The target is a DUF2288 domain-containing protein from Gammaproteobacteria.

Target sequence: MGDDESLGHRERLNLETGRISWDELARFFARGVVIHVAAGMDLVEVAECLSRDDVPTLEGWLNAGRVARASDDDARAWTAANTEFWCVVVAPWVVVQELDPEQAAEVTPAGAPIAAG

Starting nanobody sequence: DVQLVESGGGLVQPGGSLRLSCAASSLKISYYNMGWFRQAPGKEREFIGIILAINGRTFYAVSVKGRFTISRDNSKNTLYLQMNSLRPEDTAVYYCAARNKPNPIGGDYFDYWGQGTLVTVSS

A model of the two together, with the target as the first chain:
Amino acid sequence: MGDDESLGHRERLNLETGRISWDELARFFARGVVIHVAAGMDLVEVAECLSRDDVPTLEGWLNAGRVARASDDDARAWTAANTEFWCVVVAPWVVVQELDPEQAAEVTPAGAPIAAG
Amino acid sequence: DVQLVESGGGLVQPGGSLRLSCAASSLKISYYNMGWFRQAPGKEREFIGIILAINGRTFYAVSVKGRFTISRDNSKNTLYLQMNSLRPEDTAVYYCAARNKPNPIGGDYFDYWGQGTLVTVSS
């Protein structure tokens, strides 16, 4: 909950971003509400377009393969890799973007035993 | 065990400046949305500002906007709060906090909190 009543819609979406692992995302995938955003895209920009139903822009990204509803092939790959994502929710959609390898290397493994593996 | 340890608090005159630090251990600050909060005696805890993990953007409460600046040094795993033009009303215990999950999946809670550092602004 922001303290600034003048925050724009895009700024509010920024504040709602976070991290999600495949283990947590899987239940949303099962409901068909996961949207996958390609590397190099601005996750918040995609979420903003989705939230205001900017159909021409969304169709352009869909046709270019830069945005898509998560597929069964995606789910299989994400299961195998235990993938982590940047995430923002635009109800009912859960919009995700995979961490690039450098971002993933900077993350302390959440919930994993550090010394014991 | 995750720890957030604030430092840099103290006594400062009105109009002065102070920089707070929040050193994190067992938690990489680049992985978390990092926030500052404060609590004056007898008052509810007040949100000060946040720096986002995804893009490094900062957002501030209206009461401090233009006077306070949040920054981080990922290589030192340390969050900073630069406080300028301090007023007696800024007297409080200041806390850093860390949050991982997106709203609404993780709720509106911060997962980890520091113990706080006291800032007193008095003539």
């Amino acid at each position: 909950m922001g303290d600034d009543e003048s925050l724009g819609h895009r700024e509010r979406l920024n504040l709602e971003t976070g991290r999600i692992s495949w283990d947590e995302l899987a239940r949303f995938f099962a409901r068909g509400v996961v949207i996958h955003v390609a590397a190099g895209m601005d996750l918040v920009e995609v979420a903003e377009c989705l939230s205001r139903d900017d159909v021409p822009t969304l169709e352009g990204w869909l046709n270019a393969g830069r945005v898509a509803r998560a597929s069964d092939d995606d789910a299989r790959a994400w299961t195998a890799a235990n993938t982590e994502f940047w995430c923002v929710v635009v109800a009912p959609w859960v919009v995700v973007q995979e961490l690039d390898p450098e971002q993933a290397a900077e993350v302390t493994p959440a919930g994993a035993p550090i010394a014991a593996g | 065990d995750v720890q957030l340890v604030e430092s840099g608090g103290g006594l400062v005159q009105p109009g002065g400046s102070l920089r707070l630090s929040c050193a994190a251990s067992s938690l990489k600050i680049s992985y978390y949305n990092m926030g500052w909060f404060r609590q004056a005696p007898g008052k509810e805890r007040e949100f000060i500002g946040i720096i986002l993990a995804i893009n490094g953007r900062t957002f501030y409460a209206v009461s401090v906007k233009g006077r306070f600046t949040i920054s981080r040094d990922n290589s030192k795993n340390t969050l900073y709060l630069q406080m300028n033009s301090l007023r007696p009303e800024d007297t409080a215990v200041y806390y850093c906090a860390a949050r991982n999950k997106p709203n609404p999946i993780g709720g509106d809670y911060f997962d980890y909190w520091g113990q706080g550092t006291l800032v007193t602004v008095s003539s």

All structures and binding effects described here are model predictions, and experiments might show something different.

The first step is I105L in CDR3 of the binder (numbering is sequential along each chain). I105 has no stable contact with the target. After I105L, the binder is predicted to bind about as before, and the starting design remains the running best. The pose shifts, but leucine also finds no steady partner, which may explain why exchanging these similar hydrophobic residues matters little.

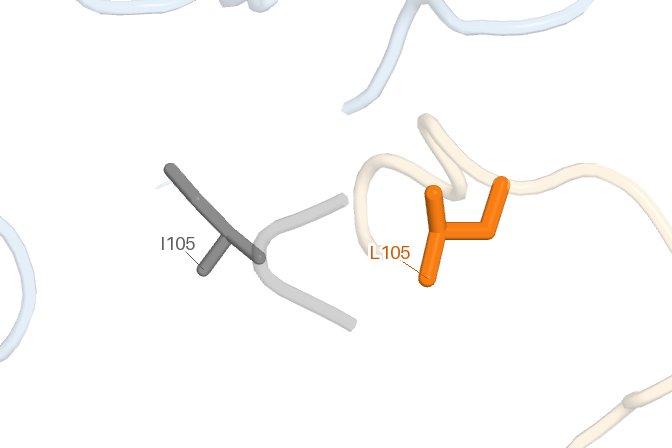
I105L, with the old binder laid onto the new pose, the old side chain gray and the new one orange; target residues, blue in close-ups, are too distant to be drawn here. These views use one predicted model apiece and draw its polar contacts as dashes; some don't hold up in repeat predictions, and the text doesn't count them.

N33Y changes a CDR1 asparagine that hydrogen-bonds to the backbone of target T17. The N33Y variant is predicted to bind the target far worse and is set aside. It has no reliable pose in which to examine contacts. Plausibly, the much larger tyrosine cannot fit where the short amide reaches the target backbone.

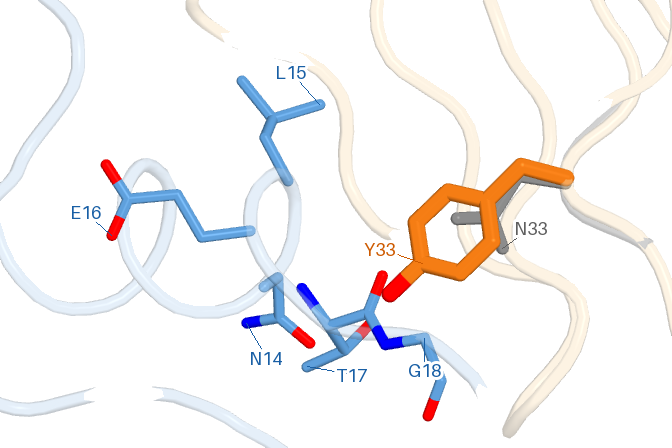
N33Y, laid onto the earlier design's pose, with target N14, L15, E16, T17 and G18.

D108G removes an acidic CDR3 side chain that makes no lasting contact with the target. Predicted binding goes down sharply, so D108 stays. The variant cannot be placed with confidence, and interface contacts do not explain the loss. The aspartate may help shape the loop from within the nanobody.

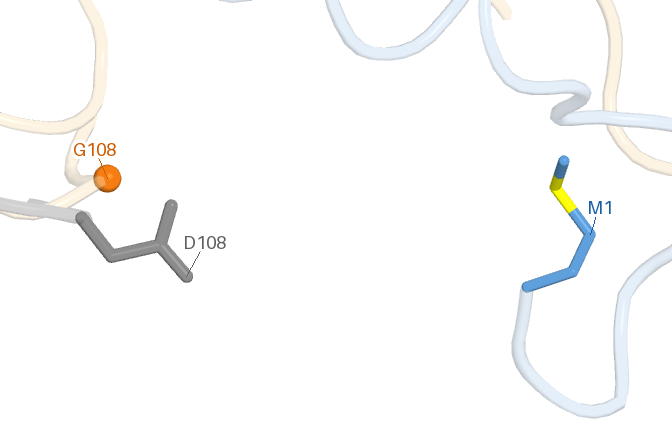
D108G, shown with target M1.

N103G alters a CDR3 residue that rests against target E16 and shares a backbone-to-backbone hydrogen bond with it. After N103G, the binder is predicted to bind more tightly, and this variant becomes the running best. Glycine gives up the packing but keeps the backbone bond, while binder Y31 gains hydrogen bonds to target E106 and the backbone of target Q103. Glycine allows backbone angles that other residues disfavor, which may let the loop settle more easily.

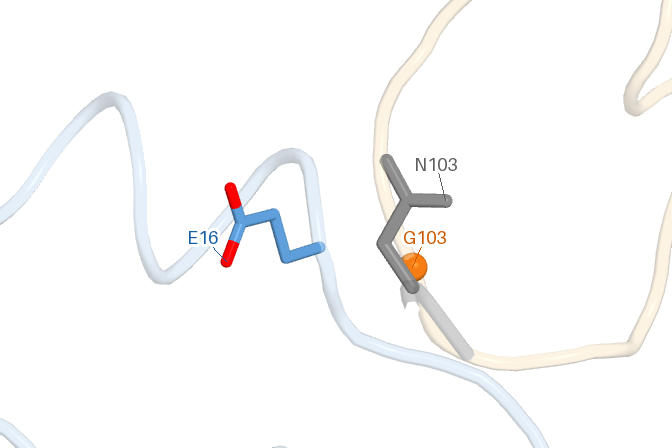
N103G, shown with target E16.

K101I, made on the N103G design, replaces the CDR3 lysine that forms a salt bridge with target E24. The K101I variant is expected to bind the target much worse and is dropped. No trustworthy pose emerges. Isoleucine cannot pair with a carboxylate, and its branching near the backbone may also suit the loop poorly.

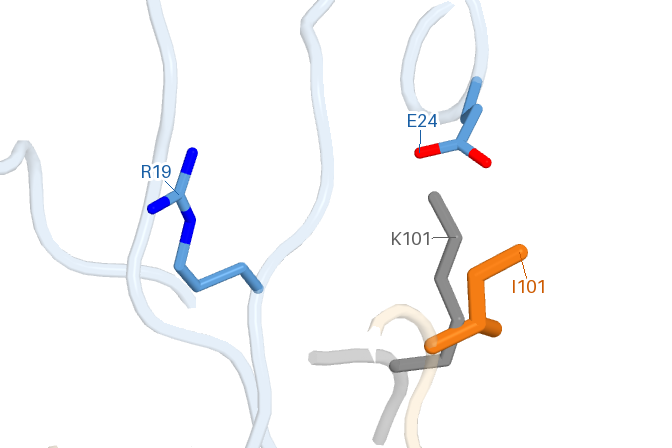
K101I, laid onto the earlier design's pose, with target R19 and E24.

N100A shortens a CDR3 residue that lies against R19, in a target strand, and pairs with it through a backbone hydrogen bond. With N100A, predicted binding goes up, making N100A+N103G the running best. The backbone bond survives without the packing. The pose shifts, and binder Y31 loses its bond to target Q103. The main chain seems to be what matters here, and a small side chain may let it sit more comfortably.

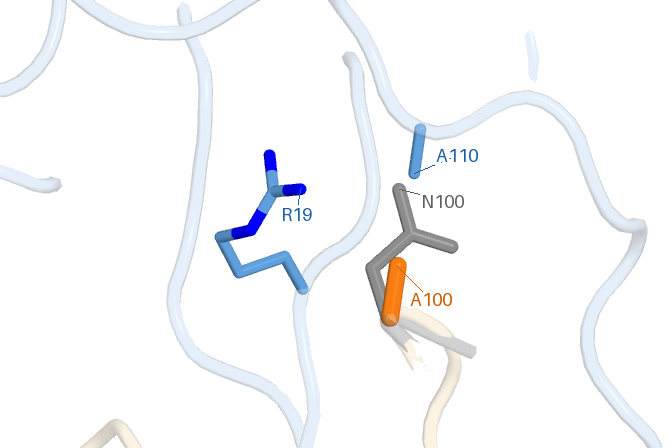
N100A, shown with target R19 and A110.

The next step, A53P, changes a CDR2 alanine that touches target W86. After A53P, the binder is expected to bind far more loosely, so alanine is retained. The variant's position on the target is uncertain. Proline restricts the backbone and removes its amide hydrogen, either of which could distort the loop facing the tryptophan.

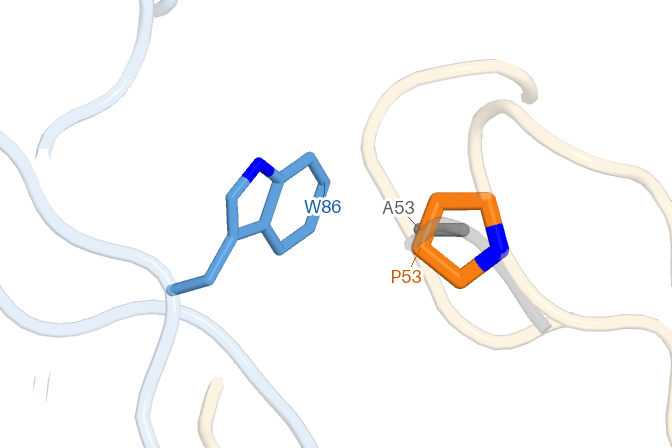
A53P, laid onto the earlier design's pose, with target W86.

I105L is now tried on N100A+N103G, where binder I105 contacts target L15. The I105L variant is predicted to bind the target about as well and is not carried forward. In a shifted pose, leucine meets target F28 and V89, and binder P104 gains contact with target E16 and V89. One hydrophobic contact appears to be traded for others with no net benefit.

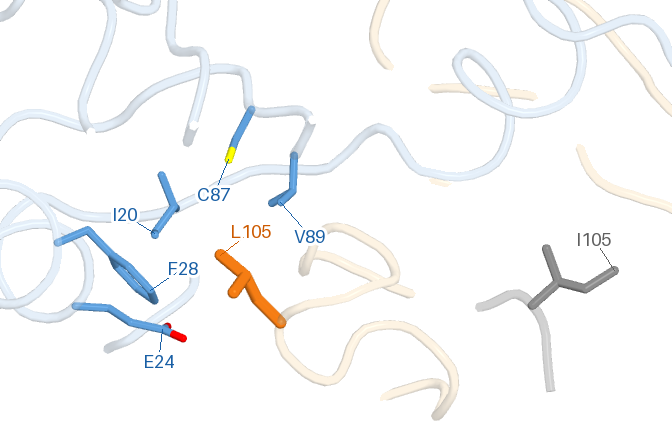
I105L, with the old binder laid onto the new pose, beside target I20, E24, F28, C87 and V89.

L52F places an aromatic ring in CDR2, where leucine sits against N14 and L15 of a target helix. Modelled binding goes down, and the running best is unchanged. Phenylalanine keeps both partners and reaches target E11, but the pose moves. Binder N33, I54 and F59 gain contacts with target L15, V44 and L7, respectively. Meanwhile I54 leaves target L43, F59 leaves target N14, and binder Y31 loses a backbone hydrogen bond to target R19. The ring probably fits only by displacing its neighbors.

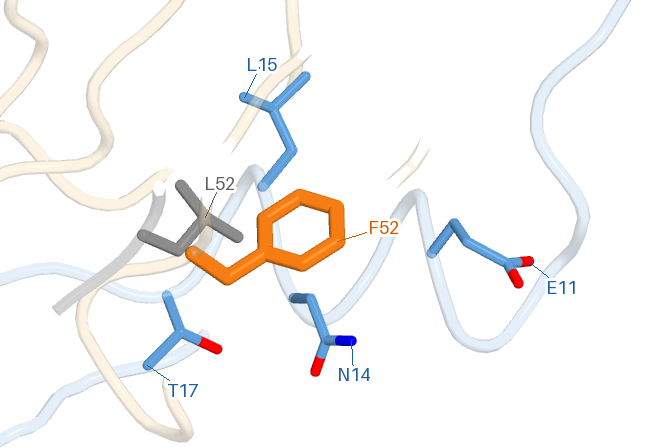
L52F, shown with target E11, N14, L15 and T17.

A100L enlarges the CDR3 alanine whose backbone pairs with that of target R19. After A100L, the binder is predicted to bind much more loosely, and A100 is kept. Leucine preserves the pairing and adds packing against target R19 and I114, but the pose shifts and the backbone bond from binder Y31 to R19 disappears. Taken with N100A, this suggests that bulk at position 100 costs more in overall fit than its packing returns.

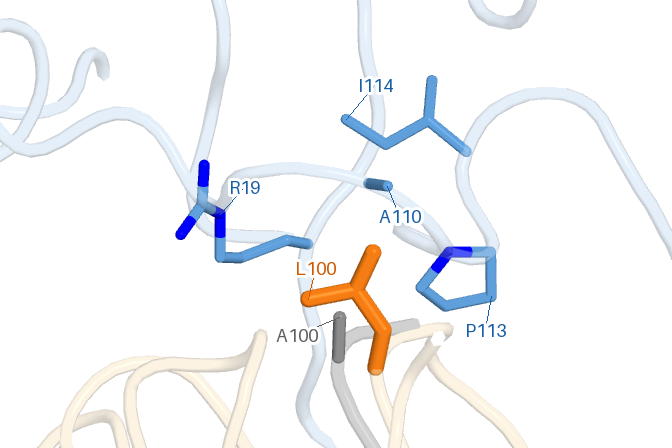
A100L, shown with target R19, A110, P113 and I114.

L52I swaps the CDR2 leucine that contacts target N14 and L15 for its isomer. The L52I variant is computed to bind the target worse and is not kept. Isoleucine touches the same residues, yet the binder moves and its Y31 again loses the backbone bond to target R19. Since size and hydrophobicity hardly change, the position of the branch is the likely cause.

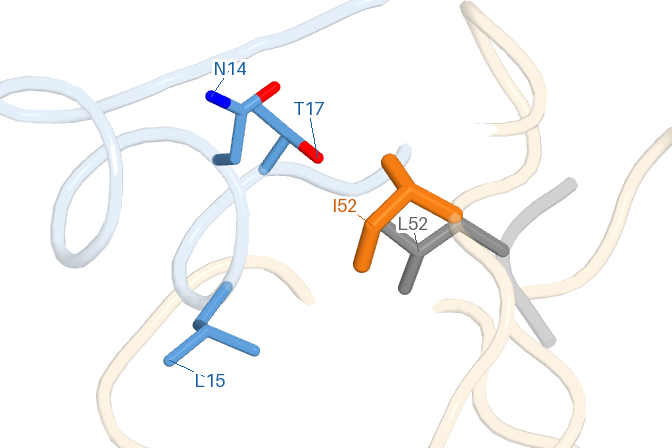
L52I, shown with target N14, L15 and T17.

L52N puts a polar amide in place of the same leucine, next to target N14 and L15. Predicted binding falls steeply, and leucine stays. The variant yields no dependable pose. Asparagine resembles leucine in outline, so the loss may reflect a need for nonpolar surface against target L15.

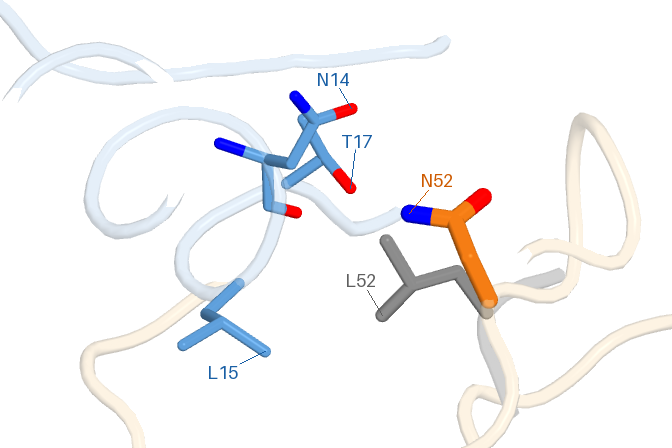
L52N, laid onto the earlier design's pose, with target N14, L15 and T17.

K101P returns to the CDR3 lysine, which in the running best only grazes target T17, G18 and R19. After K101P, the binder is expected to bind far more loosely, and the substitution is discarded. No bound arrangement is predicted with confidence. The salt bridge to target E24 is absent from this running best, so its loss is not a sufficient explanation. Proline may disturb the backbone next to binder A100, which pairs with the target strand.

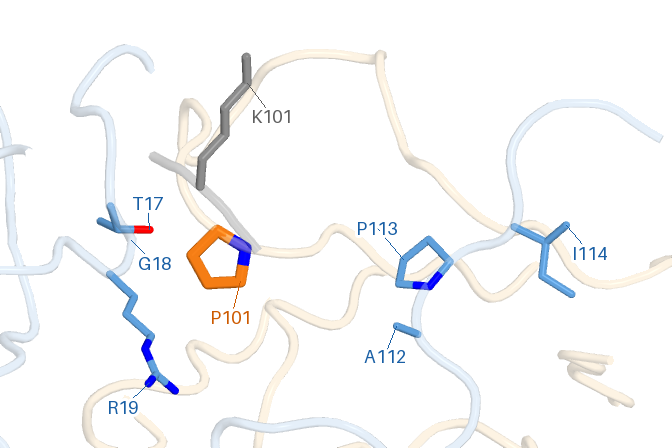
K101P, shown with target T17, G18, R19, A112, P113 and I114.

Y31V changes a CDR1 tyrosine that hydrogen-bonds to target E106, leans on target E106 and V107, and bonds to target R19 through its own backbone. The Y31V variant is predicted to bind the target better, so Y31V+N100A+N103G becomes the running best. Valine keeps the backbone bond and nestles among target R19, Q103, E106 and V107, while binder S30 takes over hydrogen bonding to E106. The compact side chain probably fits this patch more closely, with its neighbor supplying the polar contact.

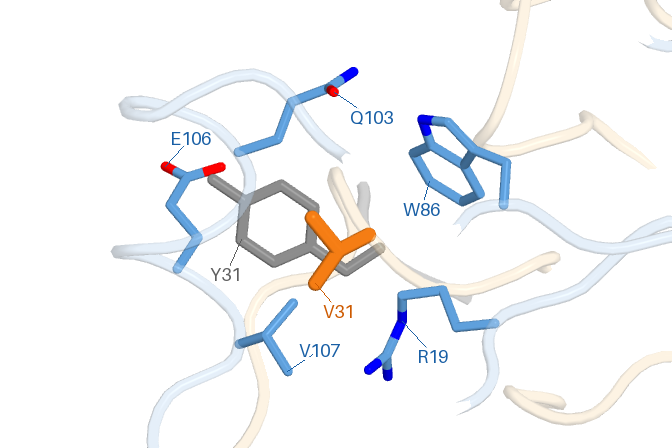
Y31V, shown with target R19, W86, Q103, E106 and V107.

I54A trims a CDR2 isoleucine that lies against target T17, L43 and W86. With I54A, expected binding goes down, and isoleucine is retained. Of those partners, alanine reaches only W86, and a new contact between binder F47 and target M1 does not appear to compensate. This largely hydrophobic patch likely needs a larger side chain to cover it.

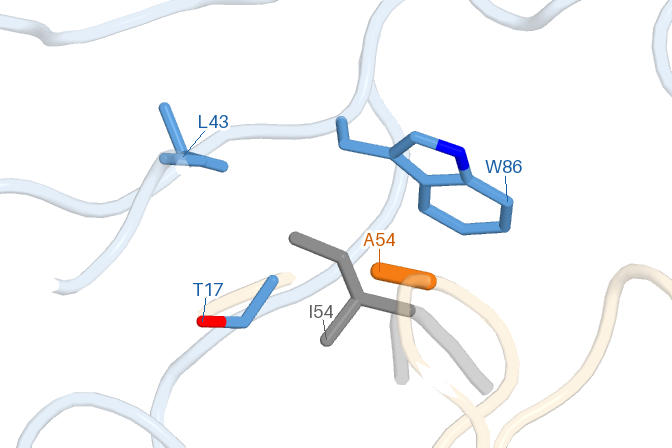
I54A, shown with target T17, L43 and W86.

L52N is repeated on the design carrying V31, in which binder L52 still rests on target N14 and L15. After L52N, the binder is predicted to bind far more loosely, leaving the running best in place. This time a shifted pose can be examined: asparagine touches target N14 and hydrogen-bonds to its backbone and side chain, but no longer contacts L15. The new bonds probably fail to repay the lost hydrophobic packing and the cost of taking an amide out of water.

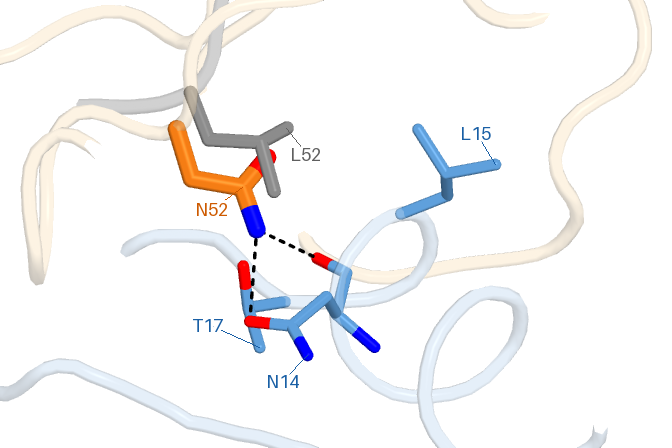
L52N on the design carrying V31, shown with target N14, L15 and T17.

L52D introduces a negative charge where the leucine meets target N14 and L15. The L52D variant is predicted to bind the target far worse and is dropped. Aspartate touches and hydrogen-bonds to N14, and in the altered pose binder I50 picks up contact with L15. Partly burying a carboxylate is likely costly, consistent with the behavior of asparagine here.

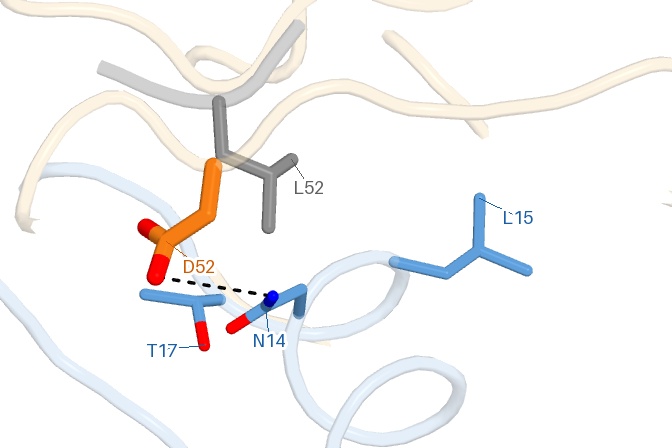
L52D, shown with target N14, L15 and T17.

N55Q adds a methylene group to the CDR2 asparagine that hydrogen-bonds to target N14. Computed binding goes down, so N55 stays. Glutamine makes no persistent target contact, although the backbone of binder A53 gains a hydrogen bond to target Q103. The longer, more flexible side chain presumably carries its amide out of position for N14.

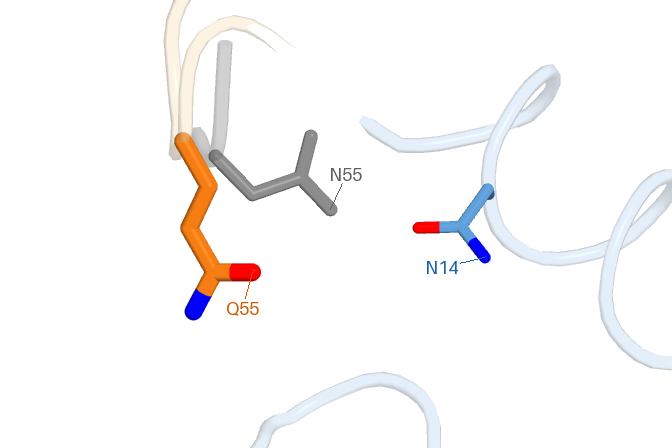
N55Q, shown with target N14.

The best design overall is Y31V+N100A+N103G. It is predicted to bind far better than the starting nanobody, and its interface is modelled with confidence.

Final nanobody sequence: DVQLVESGGGLVQPGGSLRLSCAASSLKISVYNMGWFRQAPGKEREFIGIILAINGRTFYAVSVKGRFTISRDNSKNTLYLQMNSLRPEDTAVYYCAARAKPGPIGGDYFDYWGQGTLVTVSS

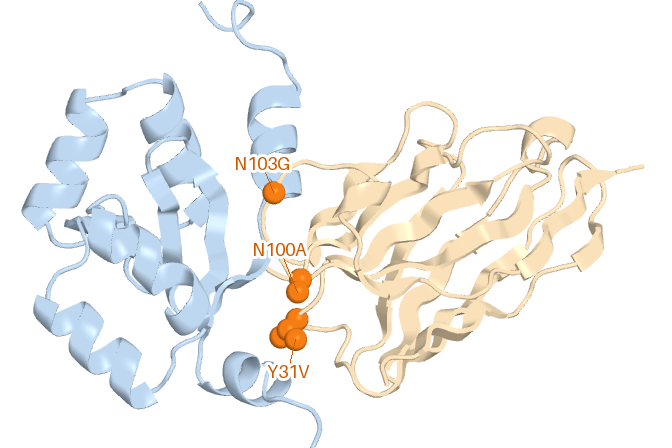
The whole final complex, with the target pale blue, the binder pale orange and the side chains that differ from the start as orange spheres.

The predictions favor a binder that meets target E16 to R19 largely through hydrogen bonds involving the backbone. Binder G103 pairs with target E16, A100 with target R19, and N33 reaches the backbone of target T17. Small residues are preferred at binder positions 100 and 103, even at the expense of packing. At position 31, valine is favored over tyrosine between target R19 and the helix bearing Q103, E106 and V107, with binder S30 bonding to E106. Binder K101, which forms a salt bridge with target E24 in the final design, is best retained, as is D108 despite its lack of a steady target contact.

In CDR2, the predictions favor closely matched shapes: leucine at 52 against target N14 and L15, alanine at 53 on target W86, a sizable hydrophobic residue such as isoleucine at 54 across target T17, L43 and W86, and asparagine at 55 for the bond to N14. Binder K28, F59 and P102 also pack against the target but are untested. The same lack of testing applies to R57, which pairs with target E11 at the start and ends near the like-charged target R10. In CDR3, position 105 accepts either isoleucine or leucine.

The predictions disfavor bulky residues at binder positions 33 and 100, proline at 53 or 101, isoleucine at 101, glycine at 108, a shortened side chain at 54 and a lengthened one at 55. At 52, the aromatic, beta-branched, polar and acidic replacements all fall short of leucine. Added contacts alone are a poor guide on this target, where each substitution that improves predicted binding makes a side chain smaller while preserving a backbone hydrogen bond.